A methionine lies on a strand of our target, a DUF306 domain-containing protein from unclassified Terrabacter. With two phenylalanines it offers a binder a greasy patch, at a site whose loops are rich in aspartate.

Here is the target: MPDAVVPGELEGTWRSLDQGSAEVLYTFRPDGRFERAEVMMQSRSSGTFEFDIGTKGVVDVTGPTLTLTPQGGVQTLHDPDSPSGSYDGRPLDDLSKETYRWSREGENLVLVGRFGAVTYEPMTQEAPR

And here is our starting design, a helical minibinder of 91 residues: MKKEKKELIEKLLDEFEKEPEKGKYEEISAELIKEVLKNIKDPKTADKIIRLIFRFVIIVEKKPENPKYAKSAKAIIEEIRKILEEEEKKQ

This is the structural model for those sequences.
């Protein structure tokens, strides 16, 4: 298994900018592992619709190229209009590699993929008071 | 996937592509995810489409102000259509 060295510029937790109904969070660890959460939440009169994908795996960084190799994931659906269609923990079956070019813009991380760029802000780790 | 169910997904994609109001994006994306989960039997294919829907939403929420994101959004919709066509051929 390749052991990716994650530069300090990539280490940590990142949240996609422009908080709409969907957001993406990445955590890149120094040992070359990553976690990703893709979260969609929508307010309705019946309650909150939520769909989440959690993904874990390894990351390889070679120059400006960042390659993710997912090793597992789970999906959760909460539909307040269809409790019988809701589920928790459906396995993620598409574990295809993903390739991005990464860069920093100020304090932010930019990942450019096949369908364009997404900018991420660093997340604060300060504990609640 | 039955023909009438595929037509529903295609109708939702058409609405998605027409650049609806922000609230409509949210509604349409949720319905697309649910229809894909219900009707696409190959779980890898369903996962691919769903992540494209996420990517579309993330990118296009900036879309009214930036024509560069409009190109990316259109490319995402075309990729979803391509995947649906390939899935149909496996029948």
């Amino acid at each position: 298994m390749p052991d990716a060295v994650v530069p300090g510029e990539l280490e940590g937790t990142w949240r996609s900018l422009d908080q709409g109904s969907a957001e993406v969070l990445y955590t890149f660890r120094p040992d070359g592992r990553f976690e990703r959460a893709e979260v969609m939440m929508q307010s309705r009169s019946s309650g909150t619709f939520e769909f989440d994908i959690g993904t874990k795996g390894v990351v390889d960084v070679t120059g400006p190229t960042l390659t993710l190799t997912p090793q597992g994931g789970v999906q959760t659906l909460h539909d307040p209009d269809s409790p019988s269609g809701s589920y928790d923990g459906r396995p993620l079956d598409d574990l295809s590699k993903e390739t991005y070019r990464w860069s920093r813009e100020g304090e932010n991380l930019v990942l450019v993929g096949r369908f364009g760029a997404v900018t991420y802000e660093p997340m604060t780790q300060e504990a609640p008071r | 996937m039955k023909k009438e169910k595929k037509e529903l997904i295609e109708k939702l994609l058409d609405e998605f592509e027409k650049e609806p109001e922000k609230g409509k994006y949210e509604e349409i994306s949720a319905e697309l995810i649910k229809e894909v989960l219900k009707n696409i039997k190959d779980p890898k294919t369903a996962d691919k489409i769903i992540r494209l829907i996420f990517r579309f939403v993330i990118i296009v929420e900036k879309k009214p102000e930036n024509p560069k994101y409009a190109k990316s959004a259109k490319a995402i919709i075309e990729e979803i259509r391509k995947i649906l066509e390939e899935e149909e051929k496996k029948q």

That methionine is target M40, and the phenylalanines are F49 and F51. All the structures and binding changes we discuss are computed, not measured. Each variant is built on, and compared with, the best design so far, which I call the template.

## Variant 1: P20L/E26K

In the model, P20L/E26K renders the binder no more or less sticky. Position 20, on helix 1, makes no lasting contact either way. On helix 2, lysine keeps the backbone hydrogen bond to target Q42, which may explain why reversing the charge matters little.

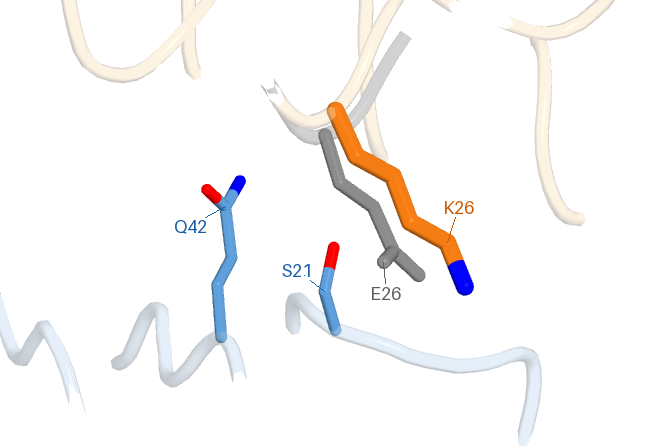
E26K beside target S21 and Q42, with the old side chain gray, the new one orange and target residues blue. Throughout, dashed lines are the polar contacts of just the one model drawn; the text goes by what most predictions agree on, which may be fewer bonds.

## Variant 2: K48H

Computationally, the binder carrying K48H binds comparably to the template. This helix 3 lysine forms a salt bridge with target D94, which histidine only grazes, so the bridge seems dispensable.

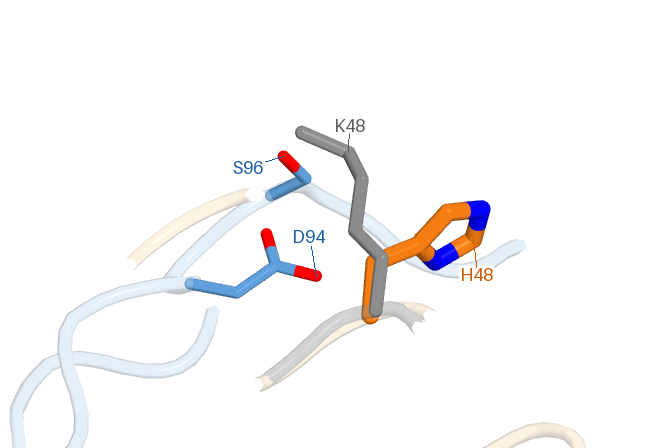
K48H with target D94 and S96.

## Variant 3: S29F/I59A

The S29F/I59A mutant should bind more avidly than the template. On helix 2, position 29 gives up a hydrogen bond to target Q42 but now rests against F51 as well as M40. Position 59 loses only a faint touch on target F115. An aromatic ring on the greasy patch is the likelier cause, though neither mutation is tested alone. Both go forward.

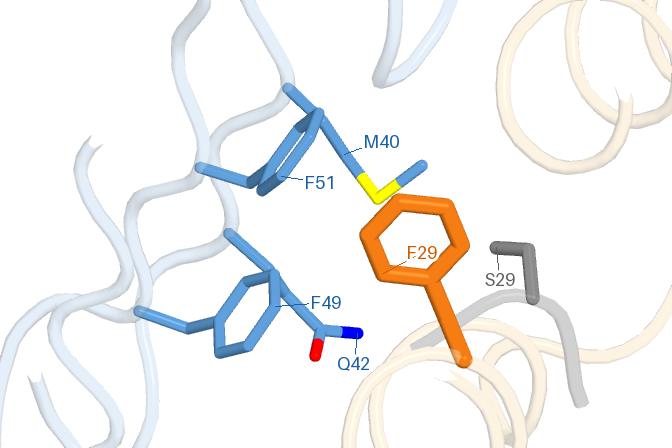
S29F among target M40, Q42, F49 and F51.

## Variant 4: K44R/E65K

K44R/E65K leaves the binder's predicted stickiness about the same. Early in helix 3, arginine touches target D93 in addition to D94, with no evident benefit. Position 65 stays clear of the target.

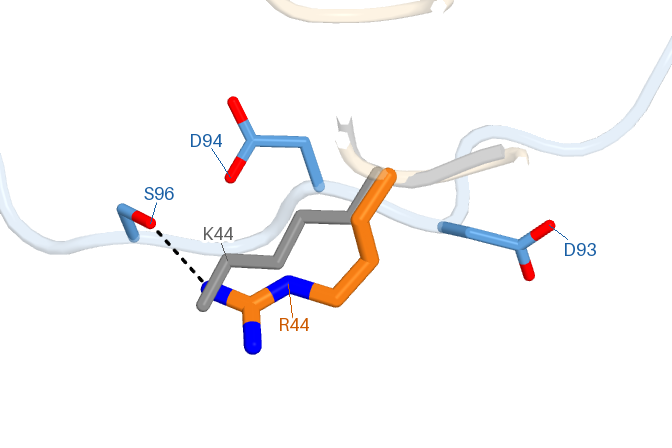
K44R near target D93, D94 and S96.

## Variant 5: E61S

With E61S, computed binding is on a par with the template's. The helix 3 glutamate hydrogen-bonds to target S21 and the backbone of A22, and the shorter serine does neither. New packing of binder I58 against target E23 and V24 may compensate.

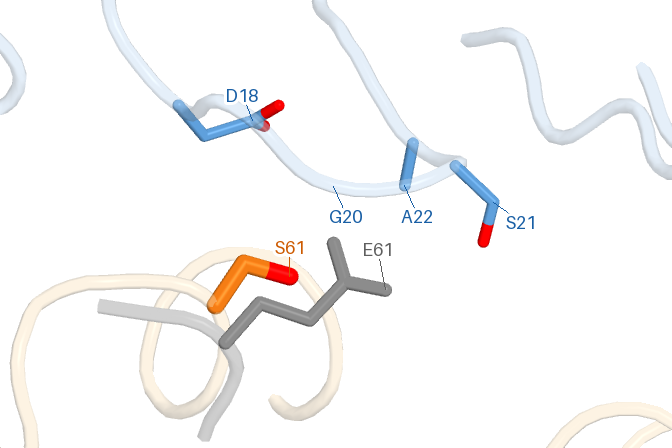
E61S with target D18, G20, S21 and A22.

## Variant 6: F29L/S72T

We expect the F29L/S72T mutant to bind less avidly. Leucine still meets target M40 but no longer reaches F51. On helix 4, threonine lies against target F115 without serine's hydrogen bond to its backbone. Either loss could be responsible.

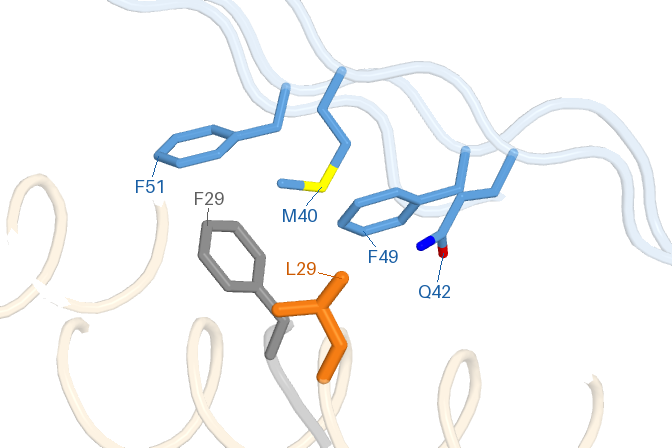
F29L among target M40, Q42, F49 and F51.

## Variant 7: P20L/A30H

P20L/A30H makes the modelled binder stickier. Where alanine on helix 2 touched only target F49, histidine reaches L77 and G85 and hydrogen-bonds to D79. Binder Y25 also engages target S21 and M40. Position 20 again makes no lasting contact, so histidine is the probable contributor. Both mutations join the template.

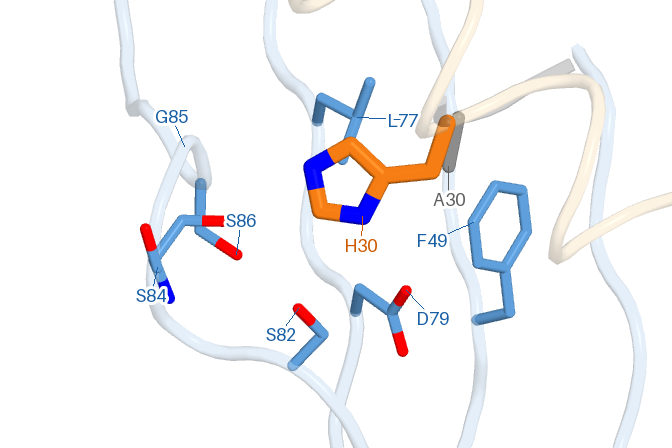
A30H with target F49, L77, D79 and G85.

## Variant 8: D47M/I58P

By computation, the D47M/I58P binder compares very unfavorably with the template. The helix 3 aspartate pairs with target R90 and hydrogen-bonds to Q75 and the backbone of D93 and D94. Methionine offers only packing there. Proline at 58 may also distort the helix, so we cannot divide the blame.

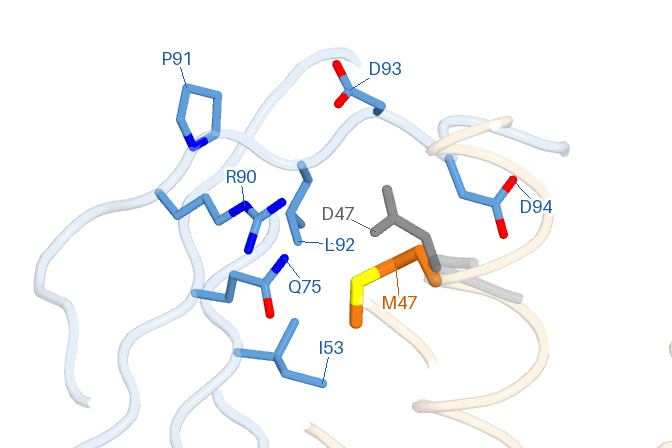
D47M with target Q75, R90, L92, D93 and D94.

## Variant 9: K62E

The K62E mutant is predicted to bind much as the template does. Late in helix 3, it loses a hydrogen bond to the backbone of target L17 and contact with D18. Other contacts come and go, perhaps balancing out.

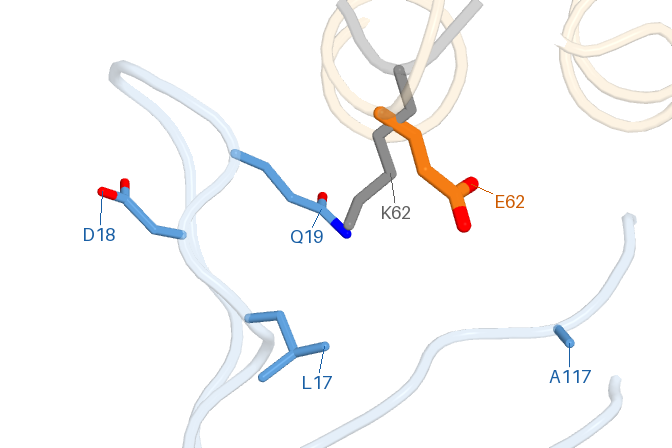
K62E near target L17, D18, Q19 and A117.

## Variant 10: D47G

In the prediction, D47G renders the binder far less sticky. Glycine forfeits the salt bridge to target R90 and the hydrogen bonds to Q75, D93 and D94. This time position 47 is isolated. Its carboxylate appears to anchor that target loop, although glycine may also loosen the helix.

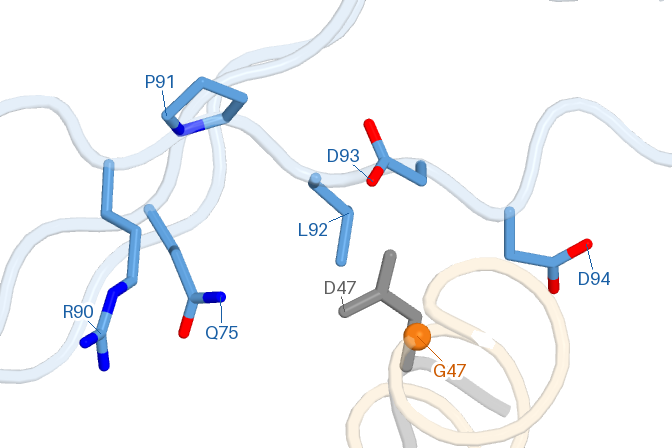
D47G with target Q75, R90, D93 and D94.

## Variant 11: E79A

The binder carrying E79A shows computed binding similar to the template's. Alanine on helix 4 keeps contact with target F115 but drops the salt bridge to R114. Here is another ion pair that seems to add little.

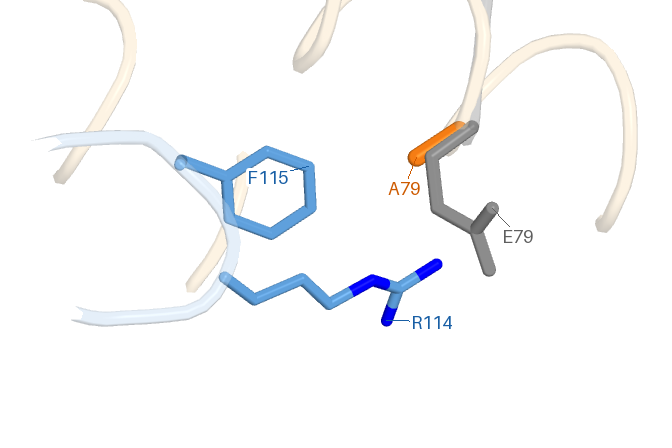
E79A beside target R114 and F115.

## Variant 12: V57I

The V57I mutant is expected to bind more avidly, and it becomes the template. Isoleucine adds one carbon on helix 3, keeping contact with target A22 and losing M40, while binder H30 gains target F49. A subtly better fit is possible, but the contacts do not clearly explain the gain.

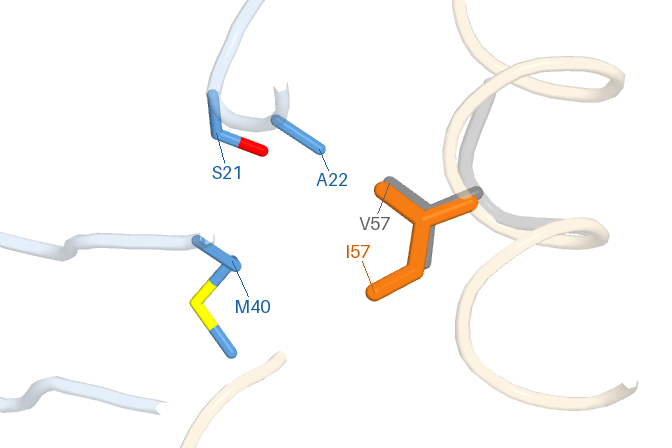
V57I with target S21, A22 and M40.

## Variant 13: L37F/E65R

L37F/E65R makes the modelled binder neither stickier nor less sticky. Phenylalanine on helix 2 keeps target Y87 and adds R90, while arginine removes a negative charge near target D18. Both look helpful, and the contacts leave the flat result unexplained.

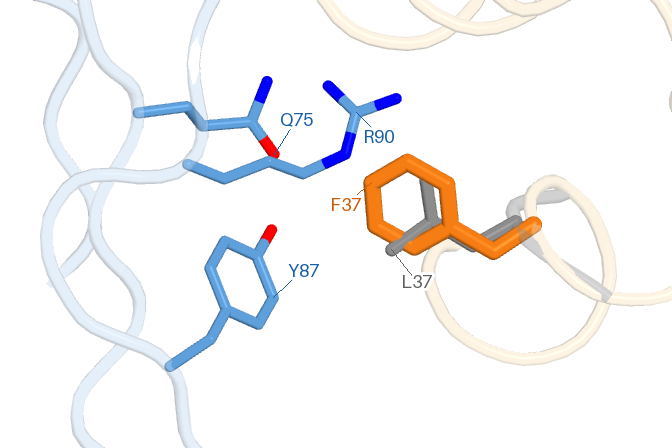
L37F near target Q75, Y87 and R90.

## Variant 14: D47G/F54N

Computationally, D47G/F54N binds far less favorably than the template, and the binder shifts position. Binder F54 spans the target's strands, touching A22, V24, E38, V39, M40 and F51. Asparagine retains M40 and hydrogen-bonds to the V39 backbone. Because D47G alone was already very costly, we cannot say what F54N adds.

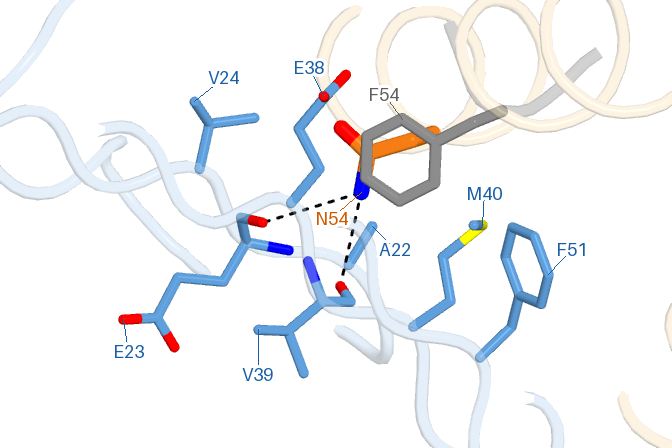
F54N among target A22, V24, E38, V39, M40 and F51.

## Variant 15: R51N/E61N

The R51N/E61N mutant is predicted to bind far less avidly. Binder R51, on helix 3, forms salt bridges with target E38 and E98, whereas asparagine manages only a hydrogen bond to E38. Position 61 loses its bonds to target S21. Since E61S was tolerated earlier, I suspect the arginine matters more.

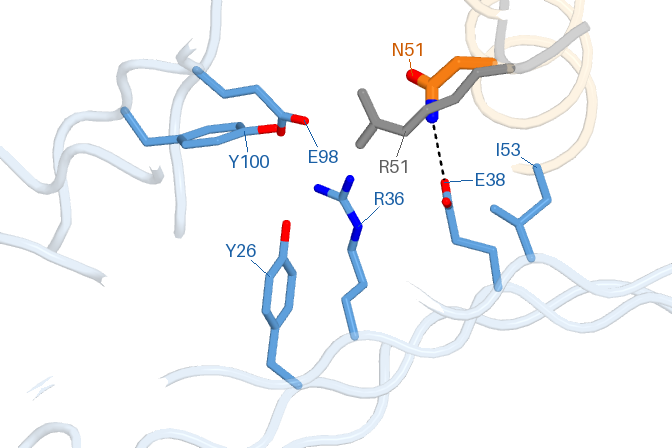
R51N with target R36, E38, I53 and E98.

## Variant 16: H30Q/E65D

In the model, H30Q/E65D renders the binder less sticky. Glutamine only brushes the surface where histidine lay against target F49 and L77 and hydrogen-bonded to D79 and the G85 backbone. Position 65 merely withdraws from the like charge of target D18, which points toward position 30 as the cause.

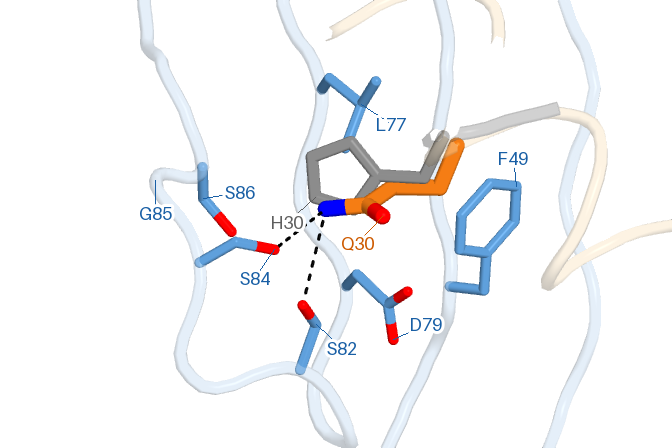
H30Q near target F49, L77, D79 and G85.

## Variant 17: H30R/K68M

With H30R/K68M, computed binding is comparable to the template's. Arginine preserves the packing against target F49 and L77 and forms a salt bridge with D79, so it plausibly does histidine's job. On helix 4, position 68 loses only a glancing contact with target A117.

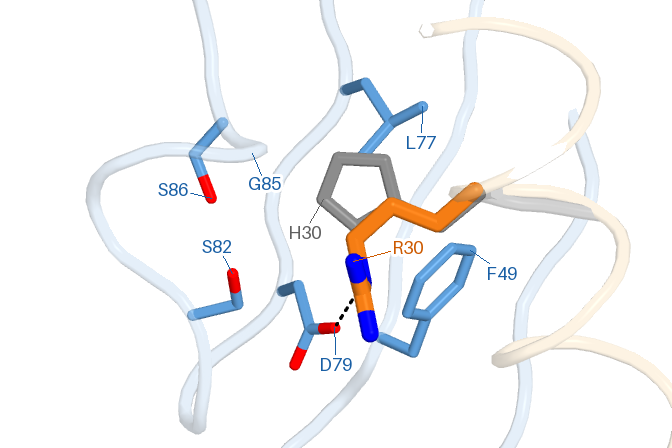
H30R with target F49, L77, D79 and S82.

## Variant 18: D47L/I50K

We expect the D47L/I50K mutant to bind much less avidly. Leucine keeps target L92 but none of aspartate's polar bonds. Lysine hydrogen-bonds to target Y87, yet brings a charge against the nonpolar F51. The binder shifts, and either mutation could contribute.

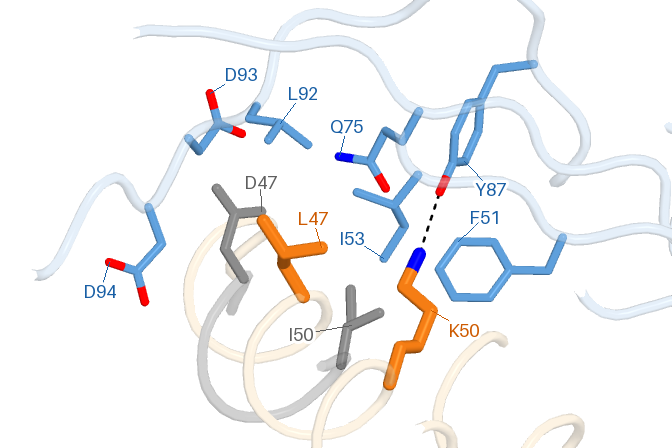
D47L/I50K with target F51, Y87, L92, D93 and D94.

## Variant 19: Y25L/R55V

Y25L/R55V leaves the modelled binder far less sticky. The helix 2 tyrosine hydrogen-bonds to target S21 and lies against M40 and Q42, and leucine holds none of these. Position 55 trades a light touch on target E38 for packing against F115, and the binder settles differently. Losing tyrosine is a plausible cause, though it is not isolated.

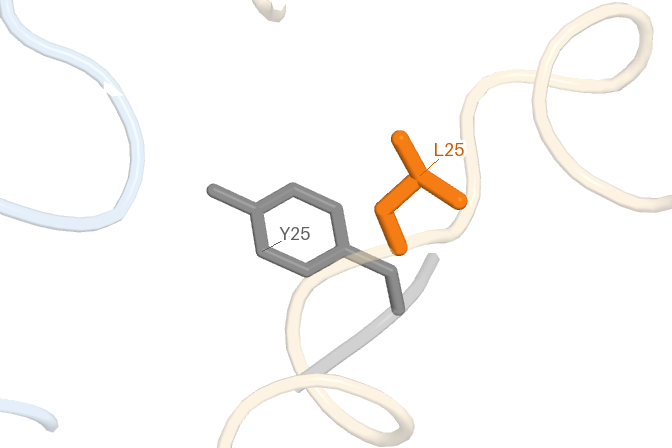
Y25L, with the old binder laid onto the new pose and no target residue close enough to draw.

## What this target wants

Our best design carries P20L/S29F/A30H/V57I/I59A. It is predicted to bind far better than the start, with a confidently modelled interface.

Here is its sequence: MKKEKKELIEKLLDEFEKELEKGKYEEIFHELIKEVLKNIKDPKTADKIIRLIFRFIIAVEKKPENPKYAKSAKAIIEEIRKILEEEEKKQ

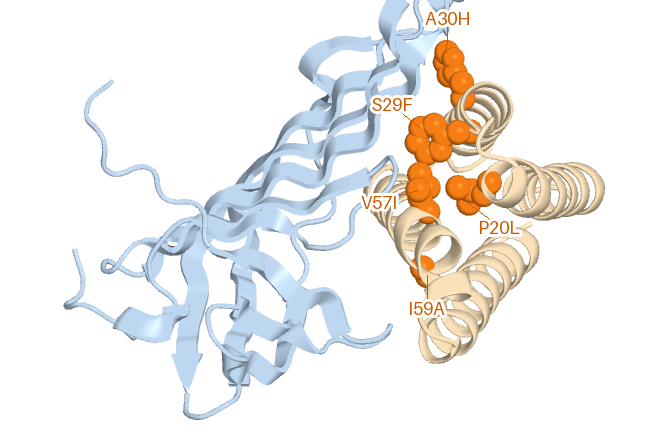
The final complex, with the target pale blue, the binder pale orange and side chains that differ from the start as orange spheres.

On helix 2, the predictions favor aromatic rings at 25 and 29, against target M40 and its neighbors. At 30 they favor histidine or arginine, which can both pack and bond to target D79.

On helix 3, they favor aspartate at 47 for target R90 and the loop backbone, arginine at 51 for target E38 and E98, and isoleucine at 57 against target A22. Nonpolar binder residues I50 and F54 cover the strands. Of all these preferences, only those at 47 and 57 rest on single mutations.

The predictions disfavor glycine or greasy residues at 47 and, less certainly, smaller replacements for the aromatics, a charge at 50 or proline within helix 3. They tolerate losing the polar contacts at binder positions 48, 61, 62 or 79 individually. So the favored binder covers the greasy patch and places its key charges precisely, since salt bridges here do not appear to count equally.